Designing a minibinder for a Herbiconiux nuclear transport factor 2 family protein

The target, a nuclear transport factor 2 family protein from Herbiconiux: MSNLPLVERFWAANATGDVDTLKAVLAPDVEWTVVGRTVPIAKTYHGQDEFFGELIATLIASFTPGTVQMTVTGMFEDLERSTVVTQVHERAESITGATFDNDIVTVMTIADGRIVASAEYMDLLEVSRSIPTPE

The starting binder, 90 residues long: MSEGEEETEYLKLFTEEGKEYFEPVIEKLAEINYENLRKQGKSEEEAEEMARNYLKLGRFVFFDNPKAIANYIYIKKDVFEEIKREVRAR

Here is the predicted structure of the unmutated complex.
Amino acid sequence: MSNLPLVERFWAANATGDVDTLKAVLAPDVEWTVVGRTVPIAKTYHGQDEFFGELIATLIASFTPGTVQMTVTGMFEDLERSTVVTQVHERAESITGATFDNDIVTVMTIADGRIVASAEYMDLLEVSRSIPTPE
Amino acid sequence: MSEGEEETEYLKLFTEEGKEYFEPVIEKLAEINYENLRKQGKSEEEAEEMARNYLKLGRFVFFDNPKAIANYIYIKKDVFEEIKREVRAR
């Protein structure tokens, strides 16, 4: 059974800000990782509350409303591992004056009809320029 | 018209301070969201839906989520001064 439709629902909901659908497709205990070691947002968020309250809240606070442009440029899966890889191009205007322009890859694992894990790979120099460091 | 402070024209508004102003601040940011989406070429219907979603998501992550660590929003200083005047005139 393909997991592509579920992950397509995630990205469509992400593109439109549809929080109810995001909550429905993510496992309550989802493990979302921004991969890397050089910026504060590069860590693992445990469960939906941390995902929304730490990562998403930081992103909303850092970017000018309505300037995010996201395009899924590729998607494929490994059925044996229940894994979907998505390629995304994202451009947004930061409140710092920087333009965030990034090619992102997510590796998502699906179980029981929900996304249970996601590892997100991106250019973290773009992050350091666009997302103010919390105090 | 001076553009010299646009990158520094934003106020970091903490949600504790925003409690009194939360509704008009997030509503105004949703309006800005709509306007920017229209400039990108989104239809009226799509931009309206996305702006409503922005408002709902903002309320959720800043006020309803127990793990909200980003307890602030950025808003342009002149916009916030206008909101403050409107709230205080009530």

The target's site has a hydrophobic middle formed by Val19, Phe52, Ile56, Ala57, Ile60 and Ala61. Around it lie the target's Pro65 loop and acidic Asp20, Asp49, Glu50 and Glu54. The binder lays its third helix across the middle, with its second helix and a loop covering the edges.

Every structure and outcome here is computed, and none is measured in a lab. Each round makes swaps in the running best binder, and they are kept only if predicted binding is stronger.

1. What comes of swapping leucine 57 to isoleucine and alanine 70 to arginine? Predicted binding is about the same. Ile57 keeps target Val19 and Ile60 but loses Phe52 and Ile56, while Arg70 leaves target Ala57. A new contact between binder Phe62 and target Ala61 may partly compensate.

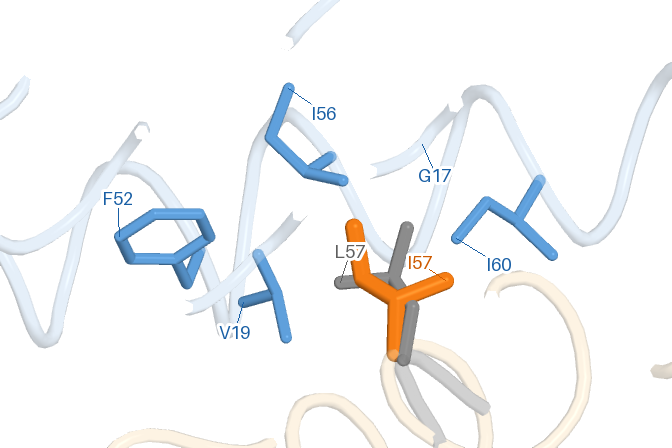
Leucine 57 to isoleucine near target Val19, Phe52, Ile56 and Ile60, with the old side chain gray, the new one orange and target residues blue. Here and below, any dashes link polar atoms that lie close in one sampled model; some don't hold up in repeat predictions, and the text doesn't count them.

2. What about asparagine 53 to threonine, valine 61 to phenylalanine and tyrosine 74 to tryptophan? Predicted binding is far weaker, and the binder cannot be placed reliably. Originally, Asn53 hydrogen bonds to the target's Thr16 backbone and Val61 sits against target Phe52 and Ala57. Phenylalanine may be too bulky there, though any of the swaps could be responsible.

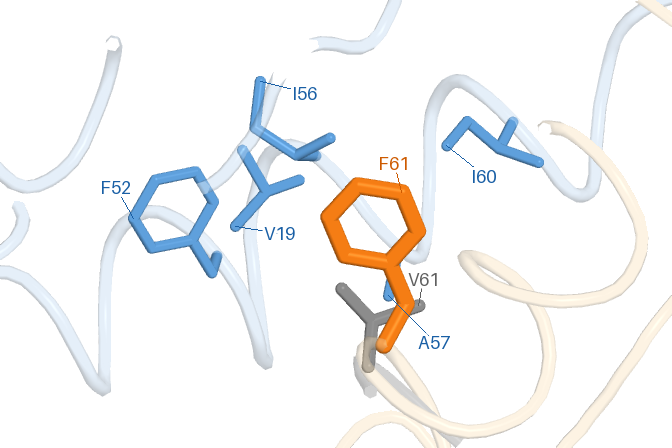
Valine 61 to phenylalanine, with target Phe52, Ile56, Ala57 and Ile60.

3. How do asparagine 33 to serine, phenylalanine 60 to tyrosine and alanine 68 to asparagine fare? Predicted binding is stronger, making this the running best. Ser33 still meets target Pro65, Tyr60 keeps an aromatic ring against target Val19, Lys23 and Phe52, and Asn68 only grazes the surface. Such similar contacts leave the gain unexplained.

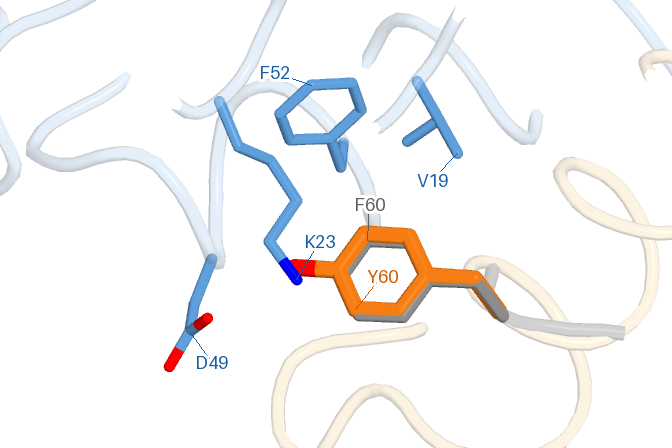
Phenylalanine 60 to tyrosine, with target Val19, Lys23 and Phe52.

4. What follows from asparagine 53 to histidine, tyrosine 54 to isoleucine and phenylalanine 62 to methionine? Predicted binding is much weaker. His53 touches target Thr16 without the backbone hydrogen bond. Ile54 loses target Ile60 and Pro65, and Met62 loses target Ala57, Ile60 and Ala61. Removing both rings probably leaves this hydrophobic surface poorly covered.

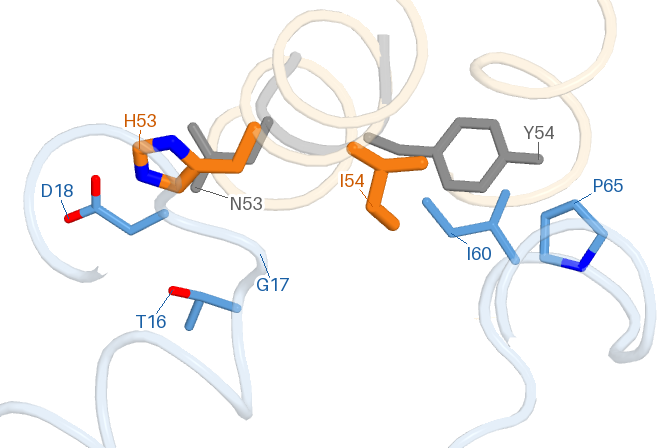
Asparagine 53 to histidine and tyrosine 54 to isoleucine, with target Thr16, Ile60 and Pro65.

5. And tyrosine 10 to valine, leucine 57 to asparagine and tyrosine 72 to methionine? These leave predicted binding far weaker, with no trustworthy placement. In the running best, Tyr72 touches target Ala61, and Leu57 lies among target Val19, Phe52, Ile56 and Ile60. Burying a polar amide in that oily patch is one plausible cost.

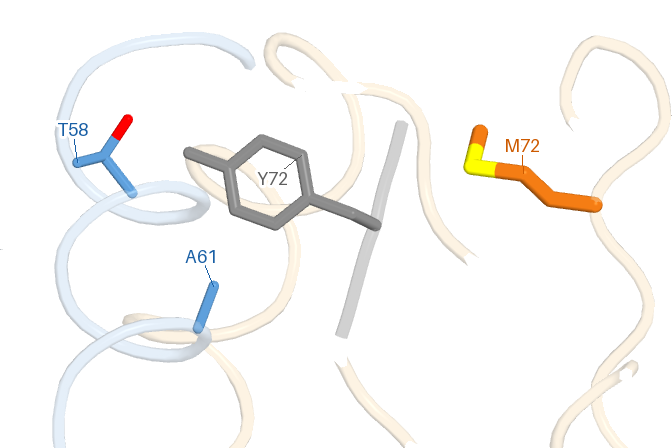
Tyrosine 72 to methionine, laid onto the earlier design's pose, with target Thr58 and Ala61.

6. What happens with proline 66 to leucine and tyrosine 72 to histidine? Predicted binding is weaker. Position 66 loses target Asp49, neighbouring Lys67 loses target Asp49 and Glu50, and position 72 trades target Ala61 for Pro134. Proline's rigidity may help hold the binder's loop against the acidic edge.

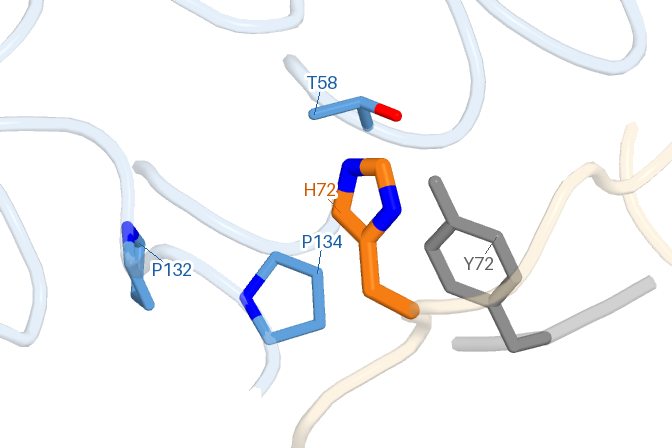
Tyrosine 72 to histidine, the old binder laid onto the new pose, with target Thr58, Pro132 and Pro134.

7. Where do leucine 29 to isoleucine and lysine 67 to arginine lead? They give weaker predicted binding. Arg67 adds salt bridges to target Glu50 and Glu54, and Ile29 stays on target Pro65, but binder Tyr72 loses target Ala61. Surface salt bridges compete with water, so they may add little.

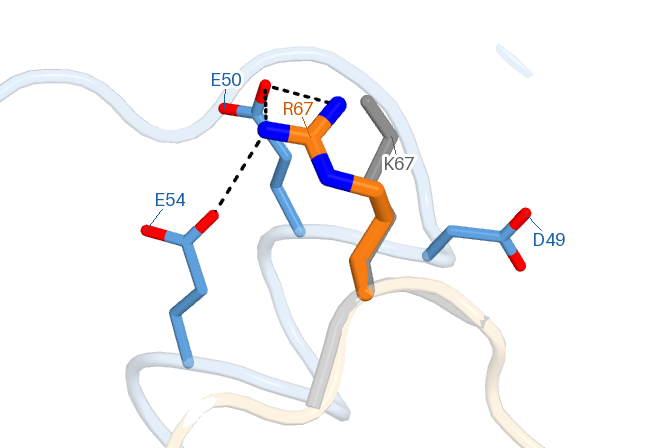
Lysine 67 to arginine, with target Asp49, Glu50 and Glu54.

8. What of tyrosine 10 to phenylalanine and tyrosine 74 to glutamine? Predicted binding is weaker. Position 10 stays off the target, while Gln74 gives up the ring's contacts with target Ile95 and Pro132. The binder shifts, taking Phe62 off target Ala57 and Ile60 and breaking Asn65's hydrogen bond to the target's Asp49 backbone, which probably contributes.

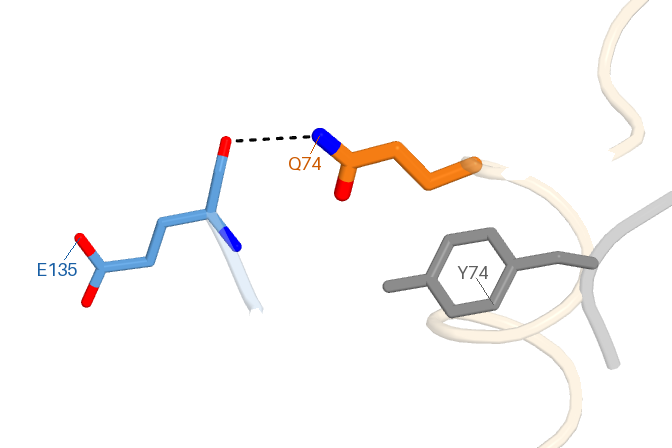
Tyrosine 74 to glutamine, the old binder laid onto the new pose, with target Glu135.

9. How about proline 24 to glycine, isoleucine 69 to arginine and alanine 70 to lysine? Predicted binding hardly changes. Position 24 makes no lasting contact either way. Arg69 loses a backbone hydrogen bond to target Gly53, and Lys70 leaves target Ala57, suggesting those loop contacts are dispensable.

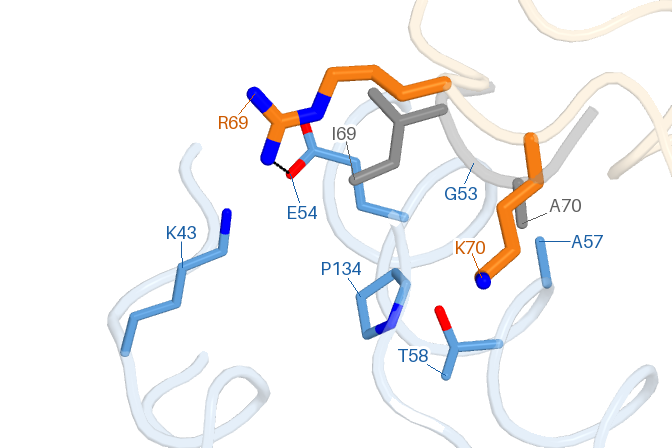
Isoleucine 69 to arginine and alanine 70 to lysine, with target Gly53, Glu54 and Ala57.

10. What do tyrosine 54 to methionine and lysine 56 to leucine do? They make predicted binding weaker. Met54 keeps target Pro65 but loses Ile60. Leu56 loses both target Val19 and the salt bridge to Asp20, which an uncharged side chain cannot form. Either swap could account for the decline.

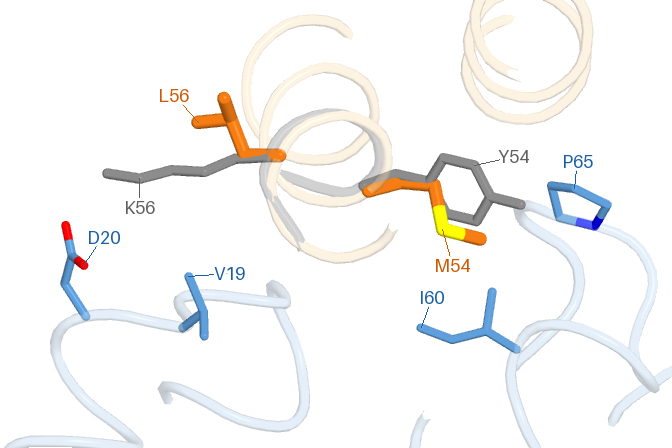
Tyrosine 54 to methionine and lysine 56 to leucine, with target Val19, Asp20, Ile60 and Pro65.

11. What comes of tyrosine 10 to lysine and phenylalanine 62 to tryptophan? Predicted binding is stronger, and both swaps join the running best. Trp62 still covers target Ala57, Ile60 and Ala61, and adds a hydrogen bond to the Ala57 backbone. Its ring NH, which phenylalanine lacks, plausibly explains the gain, though Lys10, brushing target Glu135, may contribute.

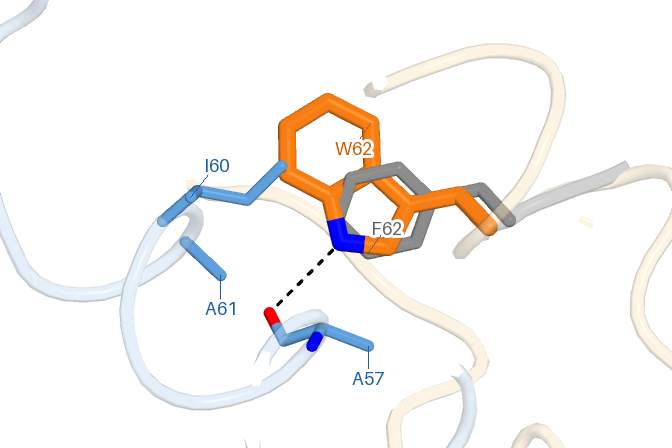
Phenylalanine 62 to tryptophan, with target Ala57, Ile60 and Ala61.

12. And lysine 10 to leucine with asparagine 68 to alanine? Predicted binding comes out weaker. Leu10 loses a faint contact with target Glu135, and Ala68 one with target Ala57, while binder Val61 slips off target Ile60. These small changes offer no clear explanation.

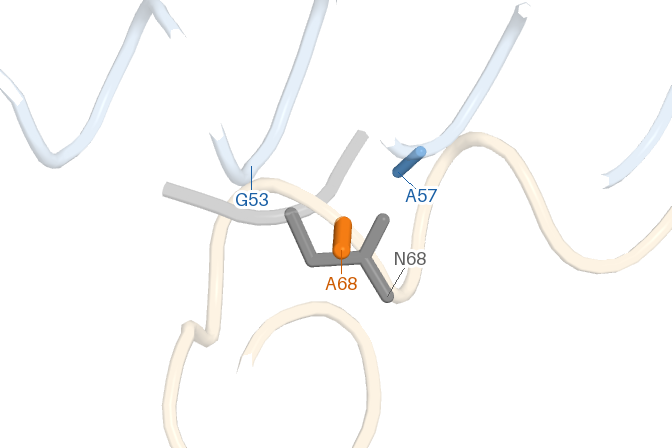
Asparagine 68 to alanine, with target Gly53 and Ala57.

13. How do methionine 50 to glutamine and tyrosine 74 to leucine fare? Predicted binding stays roughly level. Gln50 rests on target Thr16 as methionine does. Leu74 loses target Ala61 and Pro132 but keeps Ile95, so a sizeable hydrophobic side chain may suffice there.

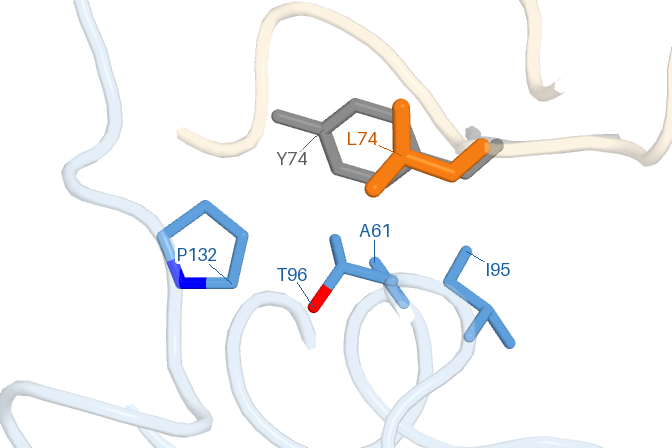
Tyrosine 74 to leucine, with target Ala61, Ile95 and Pro132.

14. What follows from leucine 57 to glutamine and tyrosine 60 to tryptophan? The pair makes predicted binding weaker. Gln57 loses target Ile56, Trp60 loses target Val19, and binder Val61 leaves target Ile56 and Ile60. Added polarity, added bulk or both may disturb the hydrophobic middle.

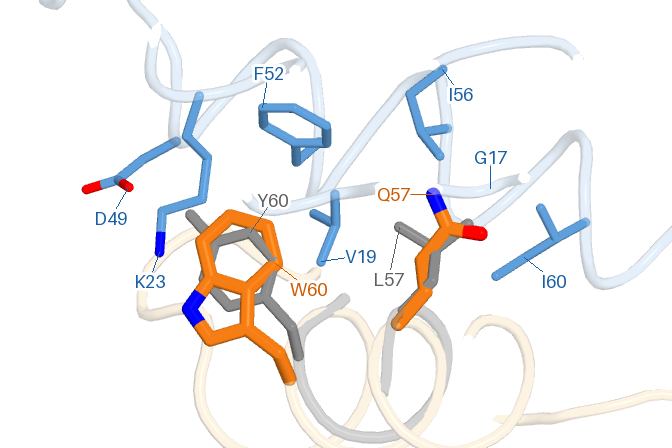
Leucine 57 to glutamine and tyrosine 60 to tryptophan, with target Val19, Phe52, Ile56 and Ile60.

15. What about serine 33 to isoleucine and isoleucine 69 to lysine? Predicted binding is far weaker. Lys69 preserves the contacts with target Gly53 and Glu54. Ile33 reaches target Gly66 as well as Pro65, but binder Asn36 and Leu37 lose target Thr67 and Gly66, respectively. The branched side chain may crowd this target loop.

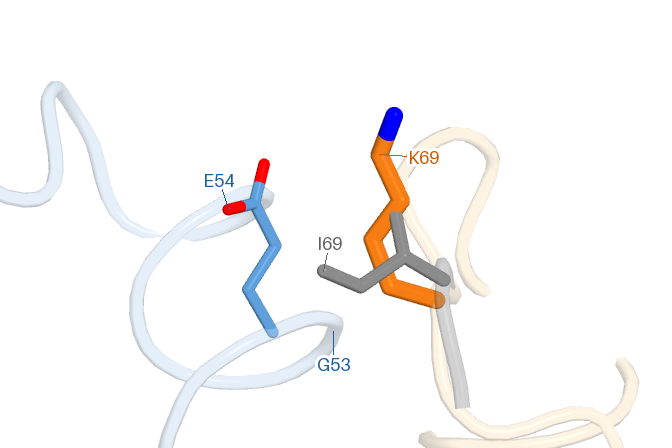
Isoleucine 69 to lysine, with target Gly53 and Glu54.

16. Where do lysine 67 to arginine and tyrosine 72 to arginine lead? Predicted binding is essentially unchanged. Arg67 again bridges to target Glu50 and Glu54, and binder Lys10 pairs with target Glu135. Position 72 remains marginal, and binder Ile69 loses its hydrogen bond to target Gly53. Extra salt bridges again bring no net gain.

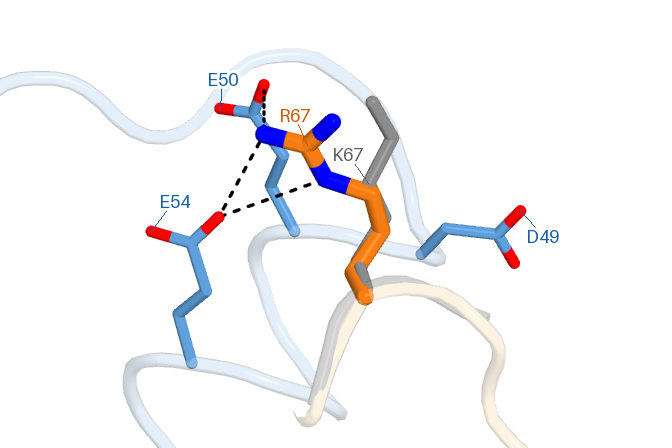
Lysine 67 to arginine, with target Asp49, Glu50 and Glu54.

17. What happens with phenylalanine 14 to asparagine and glutamate 49 to arginine? Predicted binding is stronger, so this becomes the running best. Position 14 stays clear of the target, and Arg49 now just skims target Thr16. The contacts do not explain the gain, though a less negative binder may suit this acidic site.

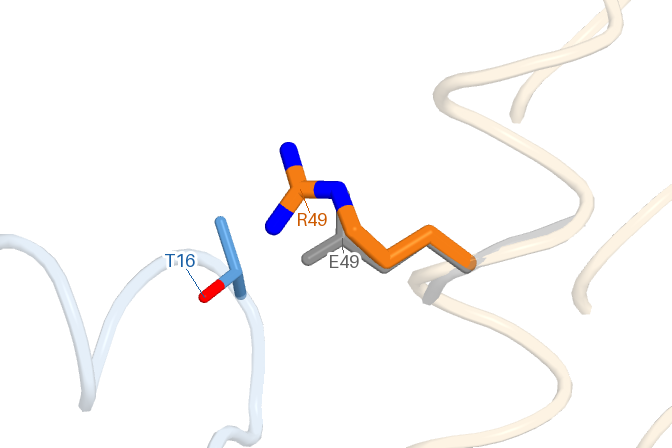
Glutamate 49 to arginine, with target Thr16.

18. What of leucine 29 to phenylalanine, valine 61 to leucine and tyrosine 74 to serine? Together they leave predicted binding much weaker. Phe29 keeps target Pro65, but Leu61 loses target Ile56 and Ser74 loses target Pro132. Binder Trp62 also loses target Ala61 and its hydrogen bond to Ala57, perhaps because a larger residue at 61 unseats the helix.

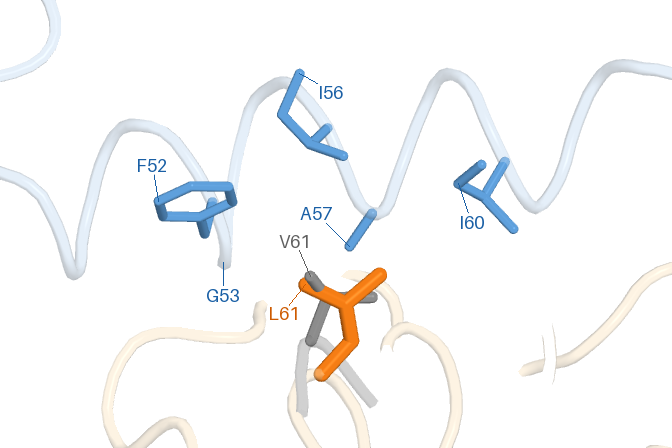
Valine 61 to leucine, with target Phe52, Ile56, Ala57 and Ile60.

19. How about tyrosine 54 to leucine and lysine 56 to histidine? Predicted binding is weaker. Leu54 still meets target Pro65, but His56, shorter and mostly neutral, loses target Val19 and Asp20. As in round 10, the salt bridge may matter, although Tyr54 is replaced both times too.

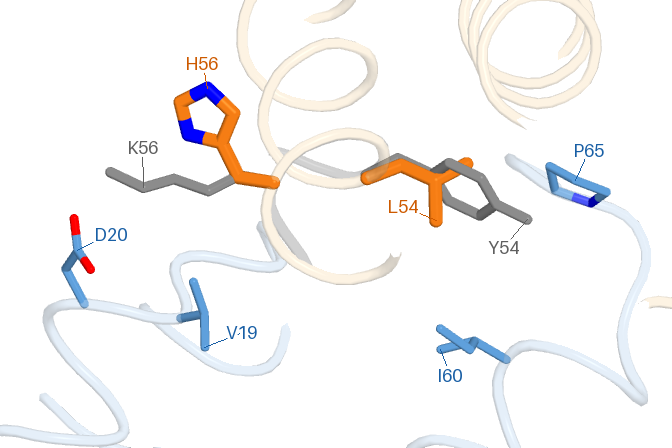
Lysine 56 to histidine and tyrosine 54 to leucine, with target Val19, Asp20, Ile60 and Pro65.

The best design combines the swaps of rounds 3, 11 and 17. Its interface is modelled with confidence, and its predicted binding is far stronger than at the start.

Its sequence: MSEGEEETEKLKLNTEEGKEYFEPVIEKLAEISYENLRKQGKSEEEAERMARNYLKLGRYVWFDNPKNIANYIYIKKDVFEEIKREVRAR

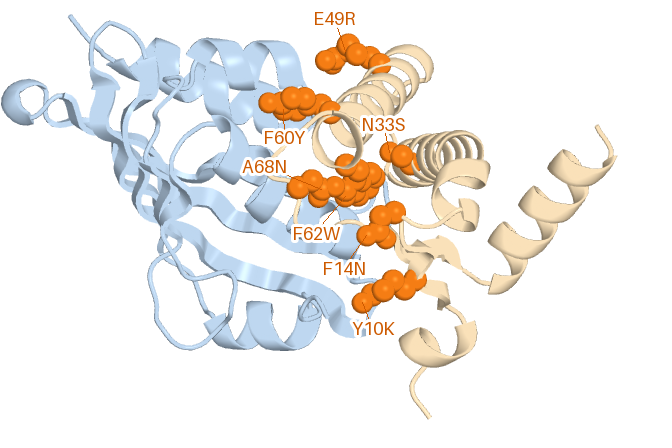
The final complex, with the target pale blue, the binder pale orange and side chains that differ from the start as orange spheres.

What does this target want from a binder? Because the swaps come in groups, each position's role is an inference. The predictions favor a helix that covers the hydrophobic middle with an aliphatic residue at 57, tyrosine at 60, compact valine at 61 and tryptophan at 62, which also hydrogen bonds to target Ala57. Beside these, they favor keeping Asn53 on the target's Thr16 backbone, Tyr54 on target Pro65 and Lys56 paired with target Asp20.

At the edges, they favor binder Leu29 and a small residue at 33 against the target's Pro65 loop, proline at binder position 66, and tyrosine or leucine at 74 against target Ile95. They disfavor designs with polar side chains at 57 or 74, extra bulk at 33 or 61, or no positive charge at 56, and they show no clear reward for more salt bridges along the acidic rim.